# Nanobody mutations at the surface of a polyketide cyclase family protein

A loop glutamine stands out at this site, lying where the starting nanobody's CDR2 and CDR3 meet, with helices alongside that offer charged and aromatic side chains. The target is an Andreprevotia protein annotated as polyketide cyclase / dehydrase and lipid transport, and the sequence may cover only one domain of it.

Target sequence: MYRYQIETQVSATPAQLFAAKLNIADWPRWDQGLEATGIDVPVQEGAAFWLRPQGGPTVRMLIETLIAPHCFSDVAVLMGARLRTRSEFIANAQGTLVRETLECWGPLAWLWNRLLVRKLAAGAADEIRTFAGYVVAQS

Starting nanobody (VHH): QVQLQESGGGLVQPGGSLRLSCAASGDVSSILAIGWYRQSPGKQRELVATIKRSGSTYHVYSVKGRFTISRENAKNAWYLQMNSLKPEDTGVYYCHAYLLFFDRSWGQGTQVTVSS

All structures and binding effects here come from a structure prediction model, so they are presumably sensible estimates but not measurements. Numbering runs sequentially along each chain and follows no antibody scheme. Every mutation is in the binder, and each step is built on and compared with the current lead, initially the starting nanobody.

## Step 1: p.Leu100Asp/p.Phe101Tyr/p.Arg104Leu

Three CDR3 positions change together. Leu100 grazes target Gly55, the Phe101 backbone hydrogen-bonds to target Lys119, and Arg104 forms a salt bridge with target Glu127.

Predicted affinity decreases sharply, and the mutations are dropped. The variant cannot be placed reliably on the target. Trading a positive charge for a negative one in a loop near Glu127 is a plausible cause, but no single mutation can be blamed.

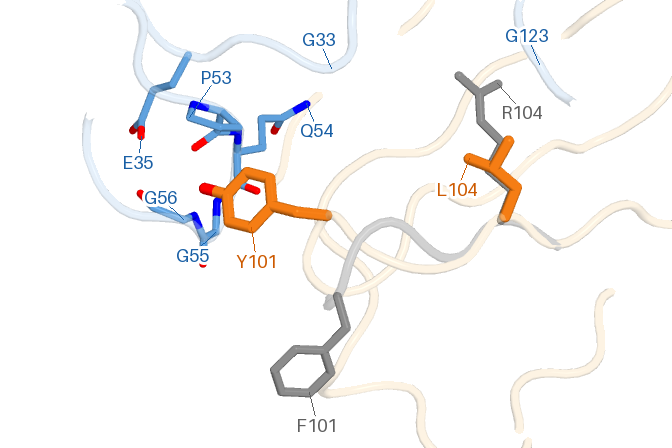
The p.Phe101Tyr/p.Arg104Leu changes are laid onto the earlier pose near target Gln54, Gly55 and Gly123, with old side chains gray, new ones orange and target residues blue. Each close-up shows one of several predicted models, with close polar atoms joined by dashes; the text follows the consensus of the predictions, so the two can differ.

## Step 2: p.Leu32Pro

Leu32 in CDR1 rests against target Gln54 and Gly55. With proline here, the nanobody is predicted to bind far worse, so leucine stays.

No dependable pose emerges. Proline restricts the backbone and lacks an amide hydrogen, which may distort CDR1 where it meets this target loop.

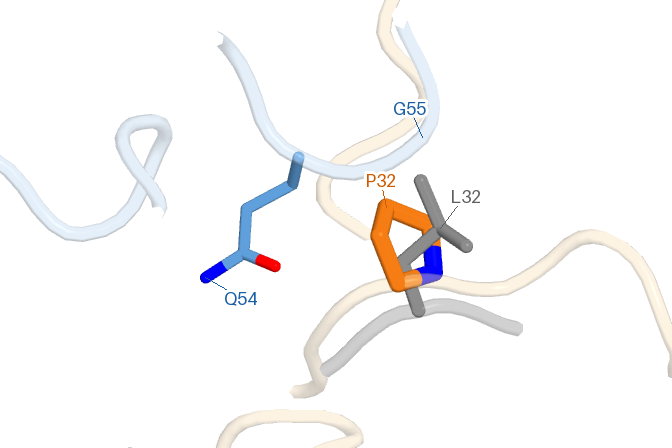
The p.Leu32Pro mutation is shown beside target Gln54 and Gly55.

## Step 3: p.Lys52Ile

Lys52 in CDR2 hydrogen-bonds to the backbone of target Leu34 and lies against target Gln54. The isoleucine variant underperforms in silico and is set aside.

Ile52 only brushes target Gln32 and Gln54. A shorter, nonpolar side chain cannot donate the hydrogen bond, which probably explains the loss.

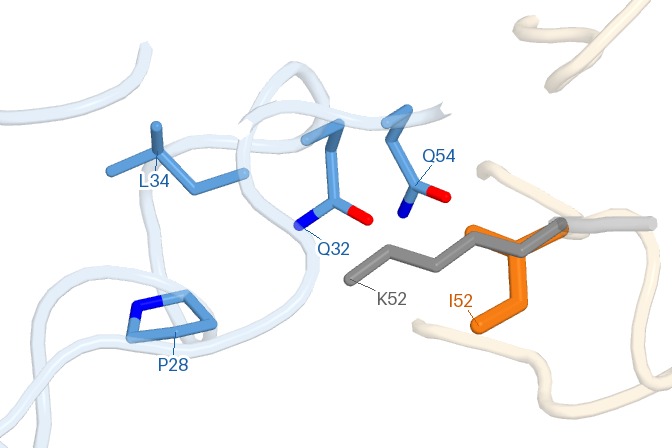
The p.Lys52Ile mutation is shown among target Pro28, Gln32, Leu34 and Gln54.

## Step 4: p.Lys52Thr

The same lysine, with its bond to the target Leu34 backbone, is replaced by a small polar residue. Predicted affinity decreases, and Lys52 is retained.

The pose is uncertain, so new contacts cannot be read. Threonine can donate a hydrogen bond but has little reach, suggesting that this position needs length as well as a donor.

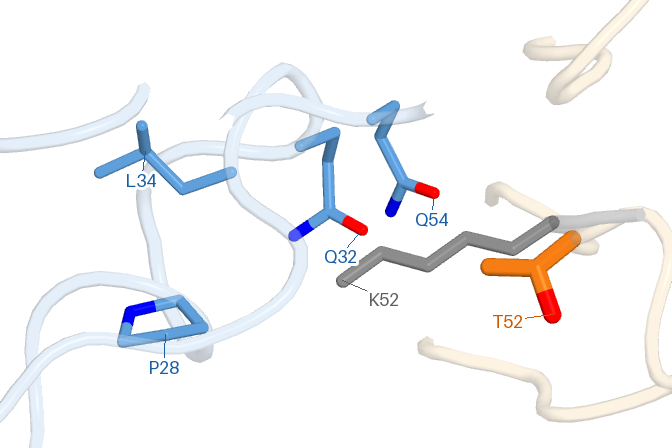
The p.Lys52Thr mutation is shown with target Pro28, Gln32, Leu34 and Gln54.

## Step 5: p.Leu32Ala/p.Tyr58Thr/p.Asp103Asn

Before these changes, Leu32 contacts target Gln54 and Gly55, CDR2 Tyr58 leans on target Tyr134, and CDR3 Asp103 forms a salt bridge with target Lys119. Predicted affinity is essentially unchanged, and the current lead stands.

Ala32 still meets Gln54, Thr58 skims target Arg29, and Asn103 hydrogen-bonds to Lys119. Binder Phe102 gains target Gly33 and Leu120, while binder Lys52 loses Gln54 and Tyr98 loses Gly33. Gains and losses may cancel, so none of the mutations is necessarily neutral alone.

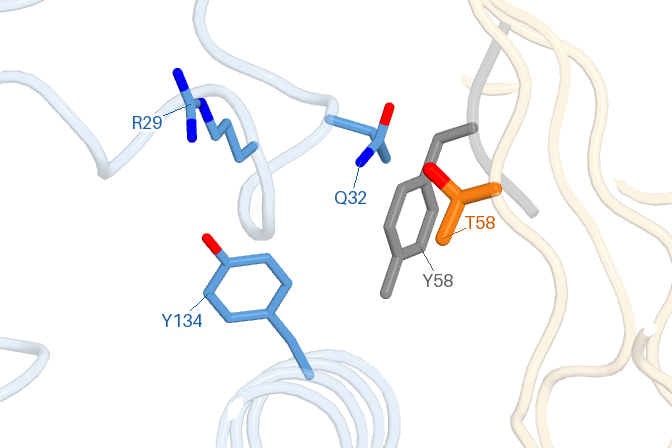
The p.Tyr58Thr mutation is shown near target Arg29, Gln32 and Tyr134.

## Step 6: p.Tyr58Leu

Tyr58, the neighbor of target Tyr134, now changes alone. The leucine variant outperforms the starting nanobody in silico and becomes the current lead.

Leu58 makes only light contact with target Arg29, Gln32 and Tyr134, which does not explain the gain. A smaller side chain may simply fit more easily in this pose.

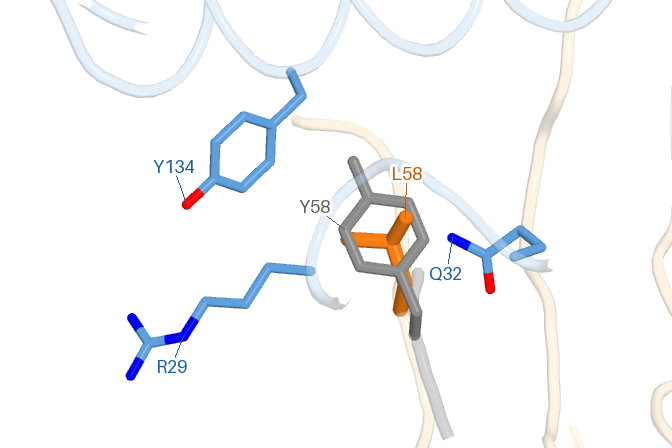
The p.Tyr58Leu mutation is shown facing target Arg29, Gln32 and Tyr134.

## Step 7: p.Asp103Gly

Asp103 lies against target Lys119 and pairs with its charge. The glycine variant is predicted to bind worse and is not kept.

Gly103 has no persistent target contact. Since asparagine is tolerated within the step 5 combination, the cost may come from losing a polar partner for Lys119, or from a looser loop, more than from charge alone.

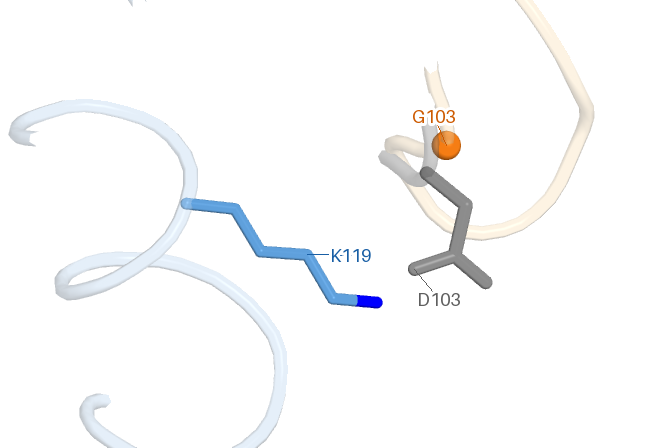
The p.Asp103Gly mutation is shown next to target Lys119.

## Step 8: p.Arg53Tyr/p.Leu58Phe/p.Tyr98Lys

In CDR2, Arg53 grazes target Gln54, and Leu58 lightly touches target Arg29, Gln32 and Tyr134. In CDR3, Tyr98 rests on Gln32 and hydrogen-bonds to target Glu127. Together the mutations decrease predicted affinity, leaving the current lead in place.

Tyr53 finds no lasting partner, Phe58 contacts Gln32 and Tyr134, and Lys98 forms a salt bridge with Glu127 but leaves Gln32. That lost packing may outweigh the new ion pair, although the effects are not separated.

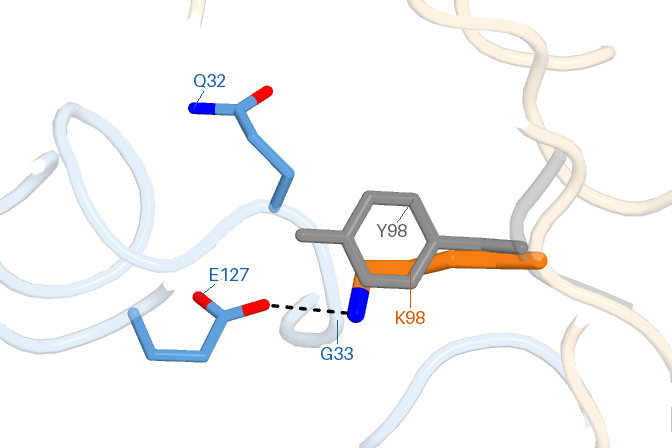
The p.Tyr98Lys mutation is shown with target Gln32, Gly33 and Glu127.

## Step 9: p.Tyr98Leu

Tyr98 alone is replaced, removing a ring that meets target Gln32 and a hydroxyl that bonds to target Glu127. Predicted affinity increases, and Leu98 joins Leu58 in the current lead.

Leu98 keeps the Gln32 contact, and binder Phe102 gains target Leu120. The hydrogen bond appears dispensable, and nonpolar contact with Gln32 may matter more.

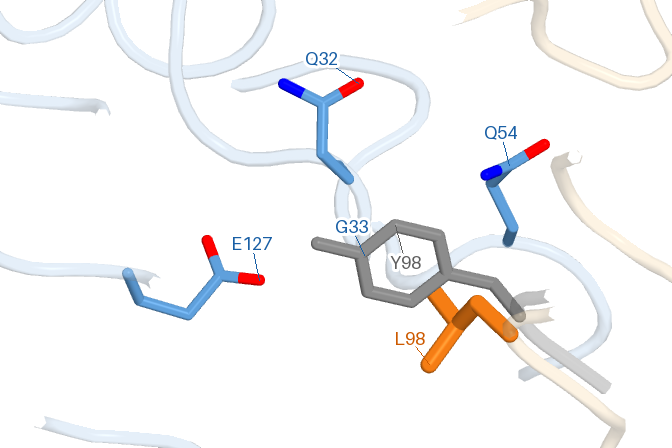
The p.Tyr98Leu mutation is shown among target Gln32, Gly33, Gln54 and Glu127.

## Step 10: p.Leu32Asn/p.Leu100Trp/p.Phe101Gly

Leu32 sits against target Gln54, Leu100 just reaches target Gly55, and Phe101 bonds through its backbone to target Lys119. This variant is predicted to bind better, and all three mutations are carried forward.

Asn32 keeps the Gln54 contact and adds hydrogen bonds involving the backbone of each residue. Trp100 covers Gly55 and hydrogen-bonds to its backbone, while Gly101 preserves the bond to Lys119, which needs no side chain. A closer fit to the Gln54–Gly55 loop is a likely reason, though credit belongs to the set.

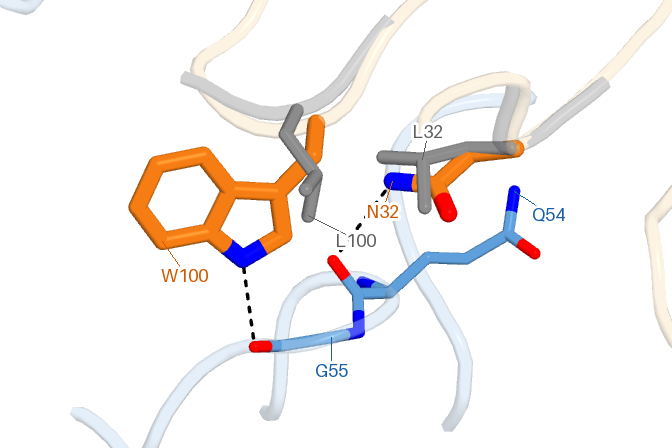
The p.Leu32Asn/p.Leu100Trp changes are shown beside target Gln54 and Gly55.

## Step 11: p.Leu58Tyr

Leu58, loosely surrounded by target Arg29, Trp30, Gln32, Thr130 and Tyr134, reverts to tyrosine. The variant underperforms by a wide margin in silico, so Leu58 remains.

Tyr58 settles against Tyr134, and binder Phe102 picks up target Gly33. These contacts do not account for the drop, but as in step 6, the ring may fit poorly with its neighbors as they stand.

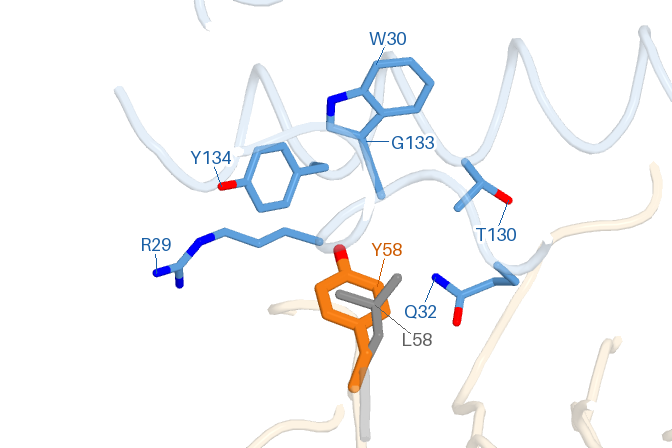
The p.Leu58Tyr mutation is shown near target Arg29, Trp30, Gln32, Thr130 and Tyr134.

## Step 12: p.Leu98Phe

Leu98, in contact with target Gln32, gives way to an aromatic residue. A large decrease in predicted affinity follows, and the mutation is not adopted.

Phe98 meets target Gly33 instead of Gln32, and binder Asn32 loses its backbone hydrogen bond to target Gln54. In this setting the larger ring may disturb the seating of CDR1.

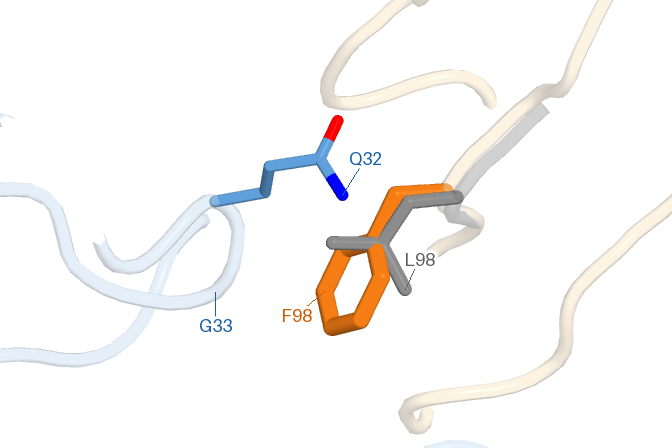
The p.Leu98Phe mutation is shown with target Gln32 and Gly33.

## Step 13: p.Leu98Ile/p.Trp100Asp/p.Arg104Met

Leu98 contacts target Gln32, Trp100 engages target Gly55, and Arg104 lies on target Gly123 while pairing with target Glu127. The triple mutant is predicted to bind much worse and is discarded.

Its placement on the target is unreliable. As in step 1, Asp100 arrives while Arg104 is removed, hinting that a more negative CDR3 suits this partly acidic surface poorly.

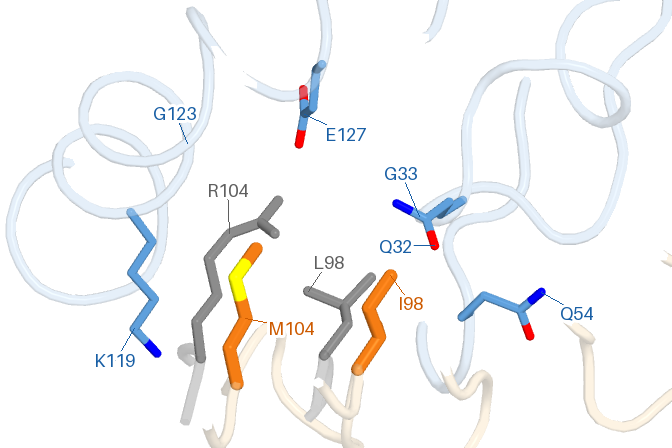
The p.Leu98Ile/p.Arg104Met changes are shown with target Gln32, Gly33, Gly123 and Glu127.

## Step 14: p.Asn32Leu/p.Leu58Tyr/p.Leu98Phe

Asn32 hydrogen-bonds to target Gln54, Leu58 sits loosely near target Arg29 and Tyr134, and Leu98 rests on target Gln32. Predicted affinity increases greatly, making this variant the current lead.

The nanobody shifts on the target. Leu32 retains packing and a backbone hydrogen bond with Gln54. Tyr58 contacts Arg29 and Tyr134 and hydrogen-bonds to target Gln138, while Phe98 spans target Gln32 and Gly33.

Elsewhere, binder Ala33 gains target Gln32, binder Tyr37 moves from target Asp126 to Thr130, and binder Gln44 bonds to the target Ser11 backbone. Binder Arg45 gives up its bonds to target Asp126 and Arg129. Tyr58 and Phe98 are each strongly unfavorable alone, so their value probably depends on the combination and its altered pose.

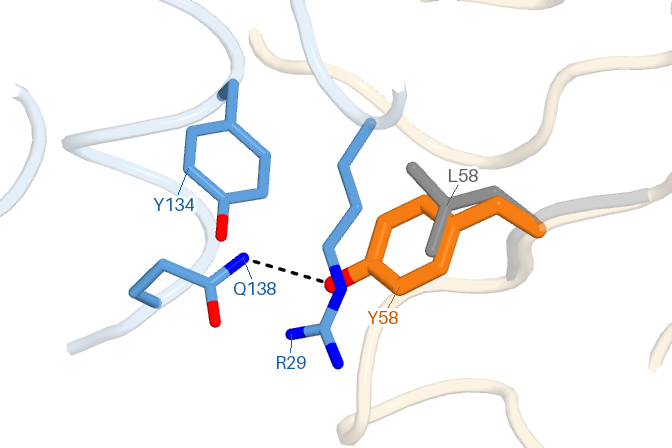
The p.Leu58Tyr mutation is shown with target Arg29, Tyr134 and Gln138, with the old binder laid onto the new pose.

## Step 15: p.Ser54Asp

Binder Ser54 in CDR2 hydrogen-bonds to target Glu35. In silico, the aspartate variant underperforms badly, and serine is kept.

Asp54 holds no stable target contact, and the pose shifts. Binder Arg45 returns to target Asp126 and Arg129, while binder Leu32 loses its backbone bond, and binder Ala33 and Tyr37 lose their recent contacts. Repulsion from Glu35 probably destabilizes the arrangement reached in step 14.

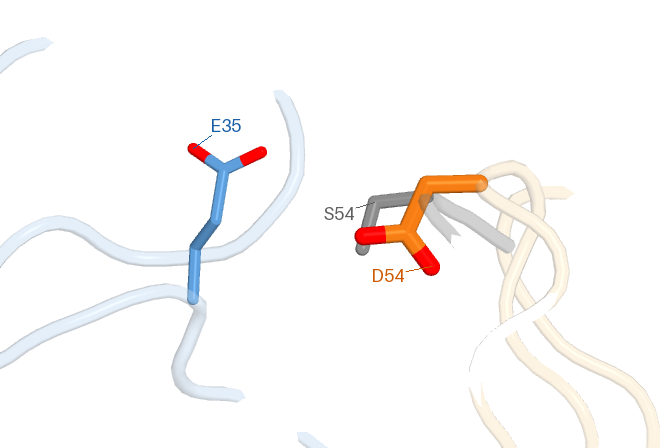
The p.Ser54Asp mutation is shown opposite target Glu35.

## The resulting design

The step 14 variant is the best overall, with a confidently modelled interface and much higher predicted affinity than the start. Because positions 32 and 58 revert, its net change is p.Tyr98Phe/p.Leu100Trp/p.Phe101Gly. Trp100 and Gly101 are not among its main contacts, so their role may be indirect.

Final sequence: QVQLQESGGGLVQPGGSLRLSCAASGDVSSILAIGWYRQSPGKQRELVATIKRSGSTYHVYSVKGRFTISRENAKNAWYLQMNSLKPEDTGVYYCHAFLWGFDRSWGQGTQVTVSS

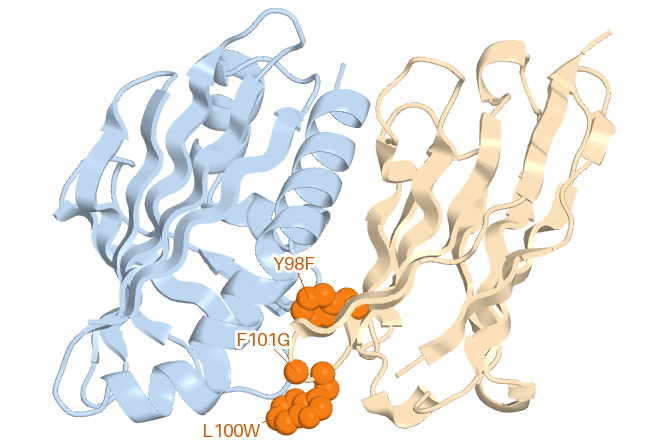
The final complex is shown with the target pale blue, the binder pale orange and side chains that differ from the start as orange spheres.

## What the predictions favor

The predictions favor close packing around target Gln32, supplied by binder Ala33, Thr50, Lys52 and a nonpolar residue at 98. Position 52 suits a long donor that reaches the target Pro28 and Leu34 backbone. Target Glu35 favors small hydroxyl side chains, here binder Ser54 and Ser56, and target Gln54 pairs with the backbone and side chain of binder Leu32.

Along the helices, binder Phe102 covers target Leu116, Lys119 and Leu120, while binder Arg104, His96 and Trp106 provide polar partners for target Asp126. Framework residues Tyr37, Gln44, Leu47 and Val60 extend the interface. Aromatic residues at binder positions 58 and 98 are favored together, alongside Leu32, whereas leucine does better at each when they are tested singly with Asn32.

The predictions disfavor binder proline at 32, shorter side chains at 52, aspartate at 54, glycine at 103, and combinations that introduce Asp100 while removing Arg104.